Mutating a minibinder against a nuclease A inhibitor-like protein

The target is the nuclease A inhibitor-like protein from Rotaria sp. Silwood1.

Target sequence: MYQNMLEKNKDDDSLLLRLRQLTKDLWYISEADYPLEPVSFPTPLSNKRLIEFAQPQSPTGTRVERQDLTEFLRYYTSEDNAEALGDPALTRRFQALESFLKRELEHVYVYRVGDEPRIVVLALGTTKDGQRLVGFRTVSIET

Starting binder sequence: RLKKRNPDGNPPSFVEIQVWAYNVLKEEGLEEAIREAIEALREAGFSRRGEEKMRRYLERAAAR

Backbone model:
């Protein structure tokens, strides 16, 4: 019992530590580049909670759109685009990040919160114990 | 020439235009890449800030 509790807590810390390593120095490319920052929130998921996680002072009717993670990352994970991104290591980094999220989490989606010009992006999945929403946050500038 | 890129009908993202413009740069050269990229950005509704960012990106990419 006690050892299982310690292992569970270590697994949660390990997920966030690993996400920090995987997202370090990664940037989402839009009109302004924003870093990917690891995040963790308590379950459950809802549009209201997504708005609170993204921009706590936003109106209740703030737009929330959902997108598949693979579709969201498609231009970053394709080997064909490595030169255009300017660093072949970035392609491998994004591939590793996508694989990690899909392997370690359940029901991984990307939530775009808000409207132009500033959209907060939350890529989130549920931990296998069902207690946390884990992933990364970034910002897309679309004027 | 940029085709409809998103299956859901949404306009192309900034990074999508950047990747496409890089390919135009390799095939047609810097002046054509800039011209095509600026047109695509304007059609997608991006600002002059986005146009300037793309121009600088293409100029740097051409110098590599």
């Amino acid at each position: 019992m006690y050892q299982n509790m310690l292992e569970k807590n270590k697994d949660d810390d390990s997920l966030l530590l690993r996400l920090r390593q995987l997202t370090k120095d990664l940037w989402y490319i839009s009109e302004a580049d924003y870093p990917l920052e690891p995040v963790s929130f308590p379950t459950p998921l809802s549009n209201k909670r997504l708005i609170e996680f993204a921009q706590p002072q936003s109106p209740t009717g703030t737009r929330v759109e959902r997108q598949d993670l693979t579709e969201f990352l498609r231009y970053y994970t394709s080997e064909d685009n490595a030169e255009a991104l300017g660093d072949p290591a970035l392609t491998r980094r994004f591939q590793a990040l996508e694989s990690f999220l899909k392997r370690e989490l359940e029901h991984v989606y990307v939530y775009r919160v808000g409207d132009e010009p500033r959209i907060v992006v939350l890529a989130l999945g549920t931990t296998k114990d069902g207690q946390r929403l884990v992933g990364f946050r970034t910002v897309s500038i679309e004027t | 020439r940029l085709k409809k890129r998103n299956p859901d009908g949404n306009p192309p993202s900034f990074v999508e235009i950047q990747v496409w413009a890089y390919n135009v740069l390799k095939e047609e050269g810097l002046e054509e890449a800039i011209r095509e990229a600026i047109e695509a950005l304007r059609e997608a509704g991006f600002s002059r800030r986005g146009e300037e960012k793309m121009r600088r990106y293409l100029e740097r990419a051409a110098a590599r």

Every structure and every change in binding described here comes from prediction, not measurement.

The starting binder is the first template, the design that receives mutations and serves for comparison. Design 1 is Phe14Gly + Arg64Lys. Phe14, in the binder's first helix, rests against target Ile29, Ser30 and Glu31, while the terminal Arg64 grazes target Glu83 and Gly86. Applied to the template, the pair is predicted to strongly disfavor binding. No reliable bound arrangement emerges, and the mutations are dropped. Glycine is the likelier cause, since it removes the whole ring and tends to destabilize helices.

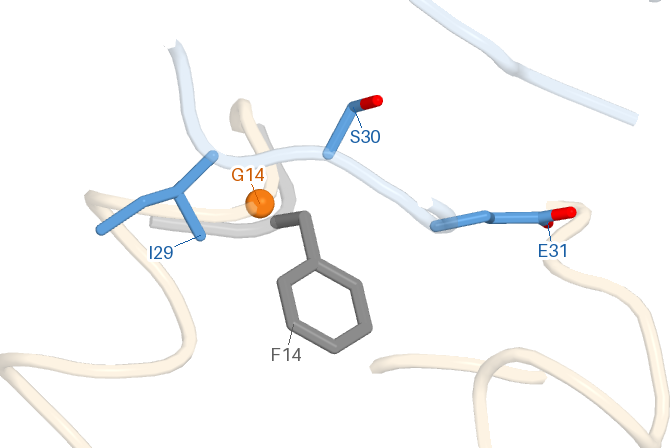
Phe14Gly is shown with the old side chain in gray, the new residue in orange, and target Ile29, Ser30 and Glu31 in blue. Dashes in these pictures mark polar contacts in a single prediction; only those that persist from model to model count as bonds in the text.

Design 2 is Asn6Leu + Phe14His + Tyr22Asp + Lys53Phe. Besides Phe14, it changes Asn6, which brushes target Arg74, and Tyr22, which lies on target Glu83 and Ala84 and hydrogen-bonds to the former. Lys53, in the third helix, meets the target through a hydrogen bond to the Ser30 backbone, packing with Glu31 and a salt bridge to Asp33. One would expect this variant to bind far more weakly than the template. It cannot be placed with confidence, plausibly because it removes a positive charge and adds a negative one against an acidic surface.

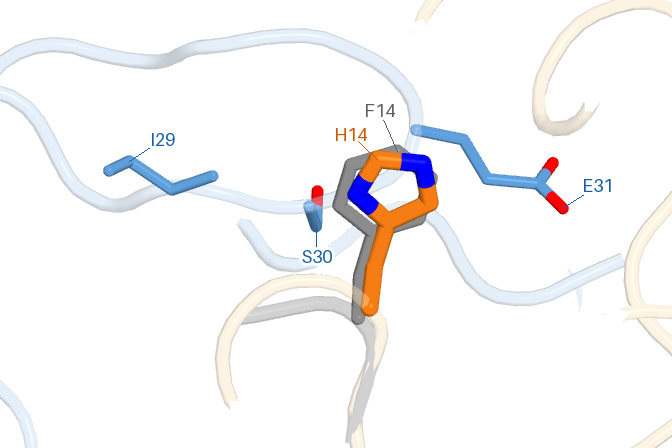
Phe14His, with the variant overlaid on the template's pose, is shown beside target Ile29, Ser30 and Glu31.

Design 3 is Leu2Arg + Phe14Tyr + Gln18Met + Ile34Glu. Phe14 covers target Ile29 to Glu31, and Gln18, a helical turn away, only skims target Ile29 and Ala84. Leu2 and Ile34 have no lasting contact. This variant's predicted binding is stronger than the template's, so it becomes the new template with all its mutations. Tyr14 keeps the ring's contacts, Met18 settles against target Ile29, and Arg2 and Glu34 find no steady partner. Flexible, nonpolar methionine probably suits isoleucine better than glutamine does, although no mutation can be credited alone.

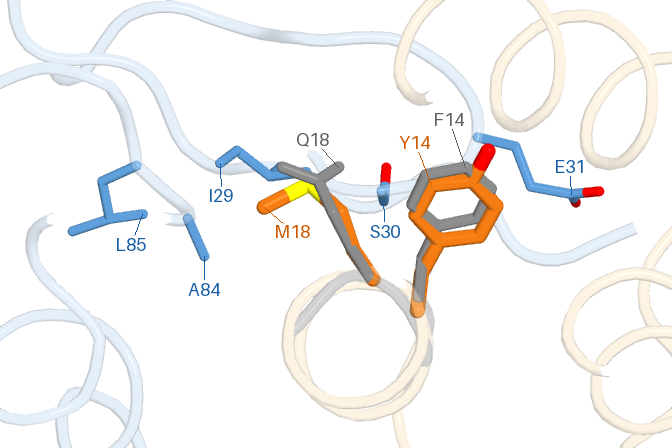
Phe14Tyr and Gln18Met are shown with target Ile29, Ser30, Glu31, Ala84 and Leu85.

Design 4 is Glu16Leu + Val19Gln + Gly45Ser + Lys53Arg. In the first helix, Glu16 leans on and hydrogen-bonds to target Tyr75, and Val19 sits against target Asn81 and Ala84. Gly45, in a loop, grazes target Thr143, and Lys53 pairs with target Asp33. In the prediction, the combination appears to impair binding severely. No dependable complex results, and the template stays. Losing the bond to Tyr75 or putting a polar group in valine's place could each contribute.

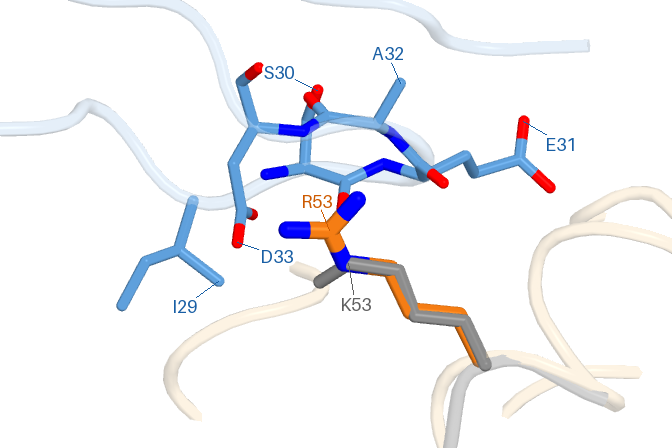
Lys53Arg, with the variant overlaid on the template's pose, is shown beside target Ile29 through Asp33.

Design 5 is Val15Ile + Glu16Arg + Tyr22Gln + Lys53Phe. Val15 nestles among target Ile29, Tyr75 and Tyr76, while Glu16, Tyr22 and Lys53 engage target Tyr75, Glu83 and Asp33, respectively. Applied to the template, these mutations heavily disfavor computed binding. The binder's position becomes uncertain. Every change falls on a contact residue, so crowding, lost ring packing and the missing salt bridge are all possible causes.

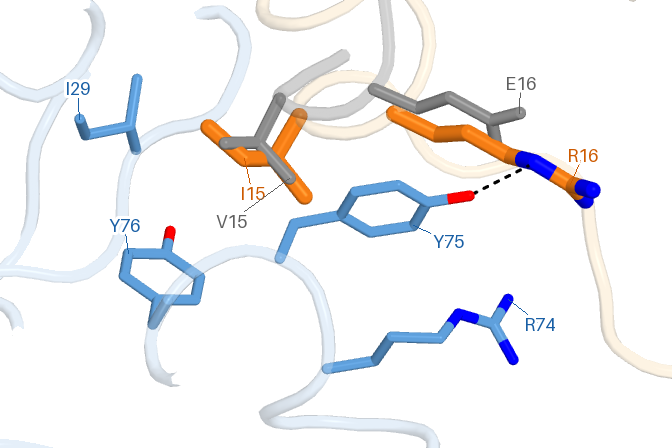
Val15Ile and Glu16Arg are shown with target Ile29, Arg74, Tyr75 and Tyr76.

Design 6 is Tyr14Phe + Glu34Leu + Ser47Gly + Glu52Arg. Tyr14 covers target Ile29 to Glu31, and the loop residue Ser47 hydrogen-bonds to target Glu31 and Thr143. Glu34 and Glu52 make no steady contact. One would expect the variant to bind more weakly than the template, which is retained. Phe14 keeps the same neighbors, but Gly47 preserves only the backbone bond to Glu31. Binder Glu16, Phe46 and Arg49 gain contacts with target Arg74, Glu142 and Glu31, respectively, without making up the loss. The serine hydroxyl may therefore matter, as may the tyrosine's.

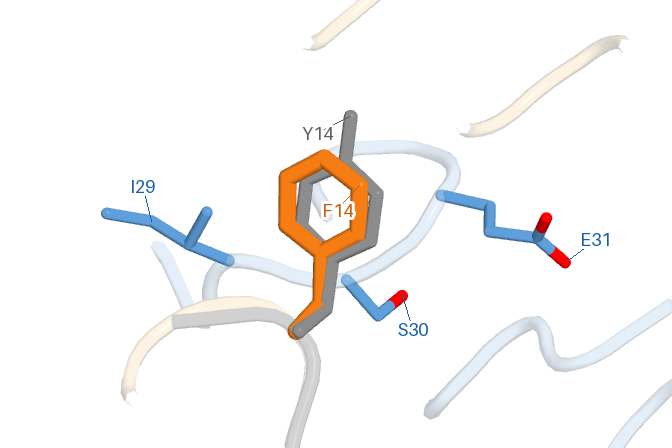
Tyr14Phe is shown with target Ile29, Ser30 and Glu31.

Design 7 is Val19Phe + Arg64Leu. Val19 touches target Asn81 and Ala84, and Arg64 brushes target Glu83, Ala84 and Gly86. Modelled binding for this variant is much weaker than that of the template. Phe19 reaches further, adding target Tyr75 and Leu85, while Leu64 has no steady partner. Meanwhile binder Val15 loses target Tyr75, and binder Lys26 loses its salt bridge to target Glu83. The bulky ring may gain its contacts by displacing those of its neighbors.

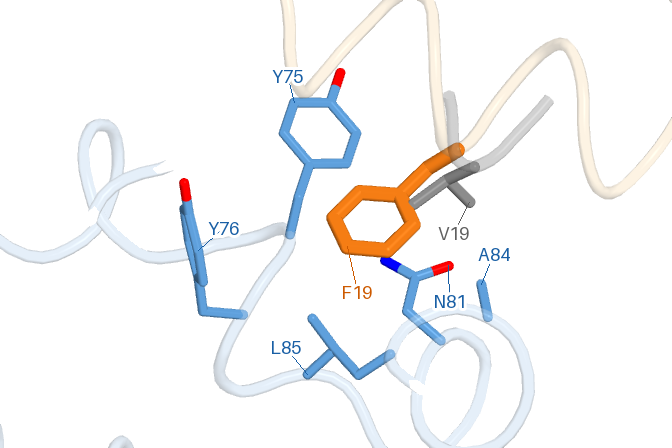
Val19Phe is shown with target Tyr75, Tyr76, Asn81, Ala84 and Leu85.

Design 8 is Val19Ala + Tyr57Gln. Both original residues meet target Ala84, Val19 by packing and Tyr57, from the third helix, by a hydrogen bond to its backbone. The pair appears to impair predicted binding greatly. No trustworthy placement is found. Alanine may be too small to fill valine's space, and glutamine too short to reach as tyrosine does. Together with the previous design, this suggests that position 19 is sensitive to size in both directions.

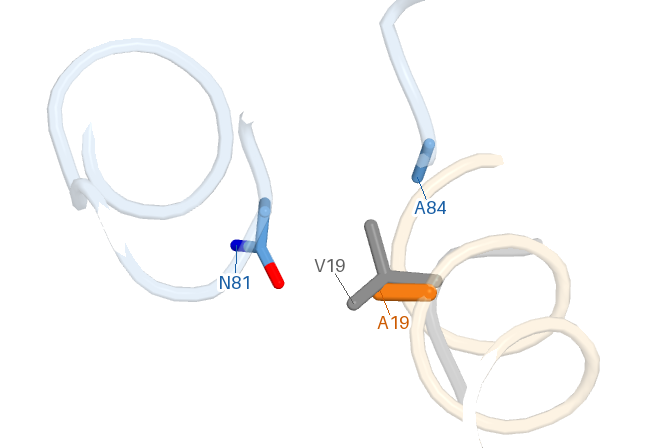
Val19Ala is shown with target Asn81 and Ala84.

Design 9 is Tyr14Gln + Tyr22Gln. These rings lie two turns apart on the first helix, one over target Ile29 to Glu31 and the other over target Glu83 and Ala84. Applied to the template, the mutations are predicted to disfavor binding sharply. The complex is no longer well defined. Glutamine can form hydrogen bonds but offers less flat surface, so at least one of these sites probably depends on ring packing.

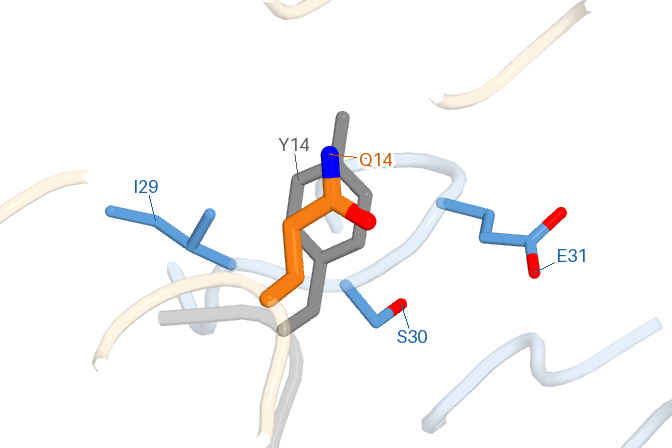
Tyr14Gln is shown with target Ile29, Ser30 and Glu31.

Design 10 is Lys26Gln + Lys53Arg. Lys26, in the first helix, forms a salt bridge with target Glu83, and Lys53 engages target Ser30, Glu31 and Asp33. One would expect this variant to bind much less tightly than the template. Gln26 loses the bridge. Arg53 keeps the links to Ser30 and Asp33 but no longer lies against Glu31, and binder Tyr14 slips off target Ile29. The lost charge pair, a poorer fit of the larger arginine, or both could be responsible.

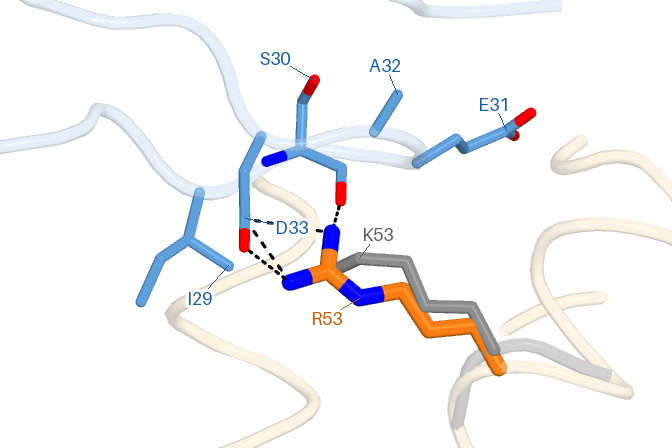
Lys53Arg is shown with target Ile29 through Asp33.

Design 11 is Glu16Val + Arg64Ser. Glu16 packs and hydrogen-bonds with target Tyr75, while Arg64 makes glancing contact around target Ala84. The variant's computed binding is far weaker than the template's. Val16 still touches Tyr75 but has no hydrogen bond to it, and Ser64 makes no lasting contact. The missing bond and valine's modest helix propensity may contribute, though the contacts hardly explain so large a drop.

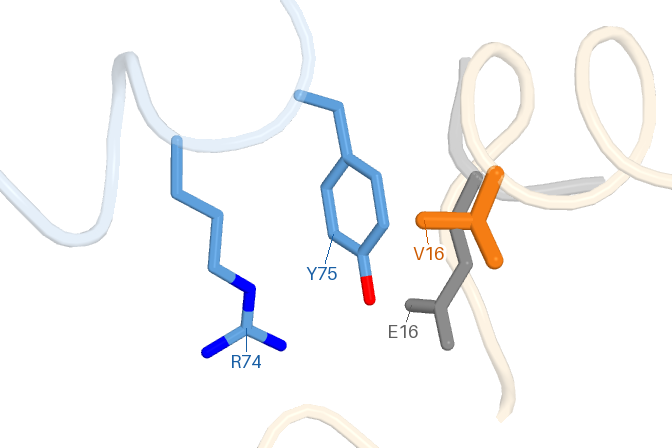
Glu16Val is shown with target Arg74 and Tyr75.

Design 12 is Glu16Phe + Tyr57Phe. Glu16 hydrogen-bonds to target Tyr75, and Tyr57 to the backbone of target Ala84. As modelled, the pair appears to impair binding, and the template is kept. Each phenylalanine rests against the old partner without the hydrogen bond. The loss is milder than in design 11, perhaps because ring packing partly replaces the polar interactions.

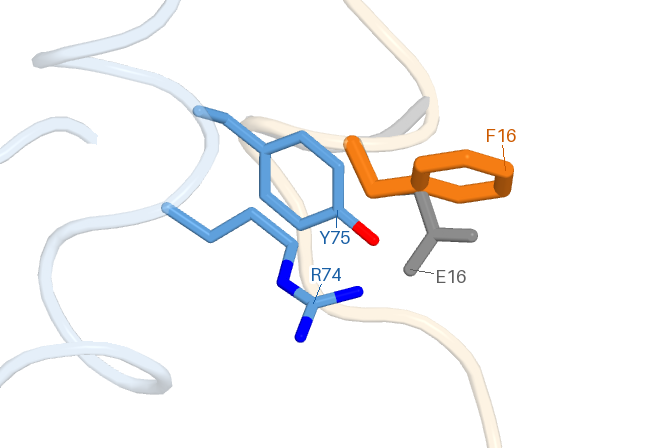
Glu16Phe is shown with target Arg74 and Tyr75.

Design 13 is Pro12Lys + Phe46Tyr, both in loops. Pro12 has no steady contact, and Phe46 lies against target Glu31. Applied to the template, the pair is predicted to favor binding, and both mutations pass into the new template. Lys12 finds no regular partner, and Tyr46 keeps the contact with Glu31. Farther away, binder Lys3 now touches target Glu142, and binder Arg2 lies against target Arg63 despite their like charges. Removing proline may let the N-terminal loop settle differently, and lysine may suit the acidic surface, but contacts at the mutated sites do not explain the gain.

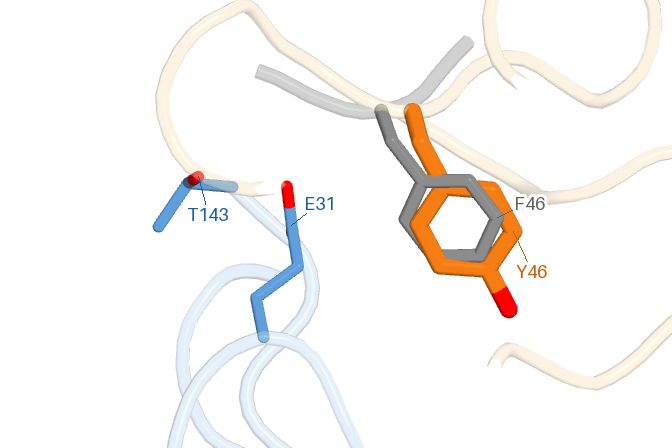
Phe46Tyr is shown with target Glu31 and Thr143.

Design 14 is Arg2Lys + Pro11Gly + Tyr14Arg + Arg49Thr. Arg2 touches target Arg63 and forms a salt bridge with target Asp115, and Pro11 rests on target Arg112. Tyr14 covers target Ile29 to Glu31, while Arg49 skims target Glu31, Ala32, Ile141 and Thr143. One would expect far weaker binding than with the template. No convincing complex emerges. Arginine may be a poor substitute for a ring beside Ile29, and glycine may loosen the loop.

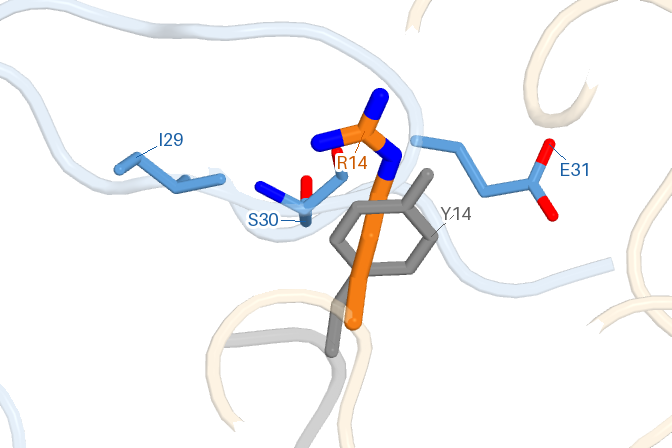
Tyr14Arg is shown with target Ile29, Ser30 and Glu31.

Design 15 is Tyr14Ala + Glu16Asp + Tyr22Phe + Tyr46Gly. Tyr14 and Tyr46 both lie against target Glu31, with Tyr14 extending over target Ile29 and Ser30. Glu16 and Tyr22 hydrogen-bond to target Tyr75 and Glu83, respectively. Predicted binding for this variant falls well below the template's. Ala14 retains only Ser30, and Gly46 makes only faint contact. Asp16 keeps its bond, while Phe22 keeps just the packing. Binder Ser47 gains a backbone bond to target Thr143, but binder Arg2, Arg5 and Asn10 lose contacts with target Arg63, Glu65 and Gln67. Stripping the rings from around Glu31 is a likely cause of the large loss.

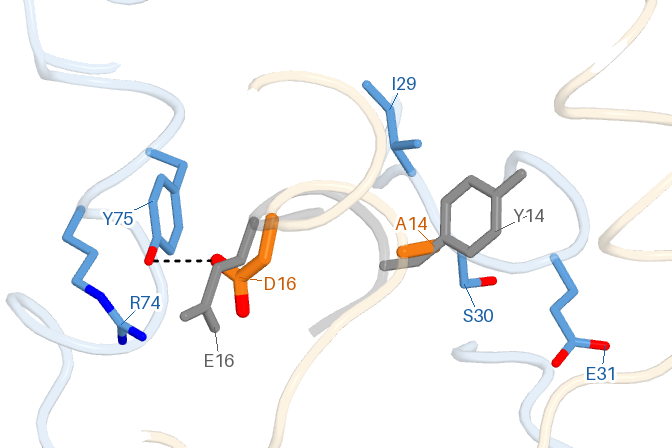
Tyr14Ala and Glu16Asp are shown with target Ile29, Ser30, Glu31, Arg74 and Tyr75.

Design 16 is Arg1Tyr + Tyr14Thr + Ser47Pro + Lys53Phe. Arg1 grazes target Glu116, while Tyr14, Ser47 and Lys53 all converge on target Glu31. The combination appears to impair computed binding severely, and it is discarded. The binder cannot be positioned reliably. Proline lacks both serine's hydroxyl and its backbone NH, and with the ring at 14 and the charge at 53 also gone, little probably remains to hold Glu31.

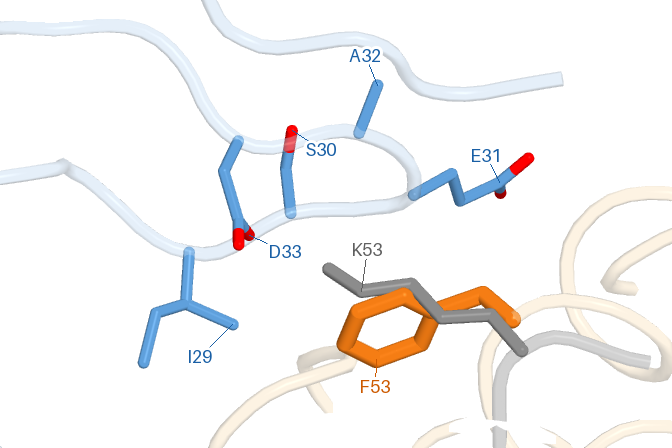
Lys53Phe is shown with target Ile29 through Asp33.

The best design overall is design 13, which carries Leu2Arg + Pro12Lys + Phe14Tyr + Gln18Met + Ile34Glu + Phe46Tyr. It is predicted to bind far better than the starting binder, with a confidently modelled interface.

Final sequence: RRKKRNPDGNPKSYVEIMVWAYNVLKEEGLEEAEREAIEALREAGYSRRGEEKMRRYLERAAAR

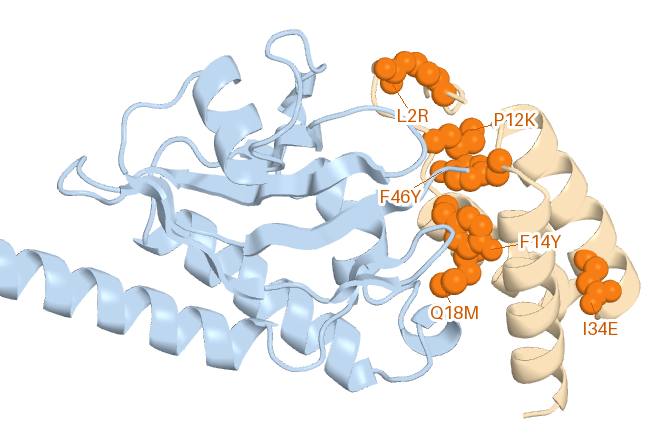
The final complex is shown with the target in pale blue, the binder in pale orange, and side chains that differ from the start as orange spheres.

Because mutations always come in groups here, the preferences at individual positions are inferences. The predictions favor a first helix with an aromatic ring at 14 over target Ile29 to Glu31, and methionine at 18 beside the same isoleucine. Compact valines suit 15, against target Ile29, Tyr75 and Tyr76, and 19, against target Tyr75, Asn81 and Ala84. Around this packing, the favored polar links run from binder Glu16 to target Tyr75, from binder Tyr22 and Lys26 to target Glu83, and from binder Tyr57 to the target's Ala84 backbone.

At the target's acidic Glu31 and Asp33, the predictions favor a ring at binder position 46, a hydrogen-bonding serine at 47 and lysine at 53. A basic N-terminal loop adds salt bridges to target Glu65 and Asp115. The predictions argue against small or non-aromatic residues at 14, resizing Val19, replacing Lys26 or Lys53, and trading hydrogen-bonding side chains for purely nonpolar ones. They favor keeping this polar network intact while making modest changes around it.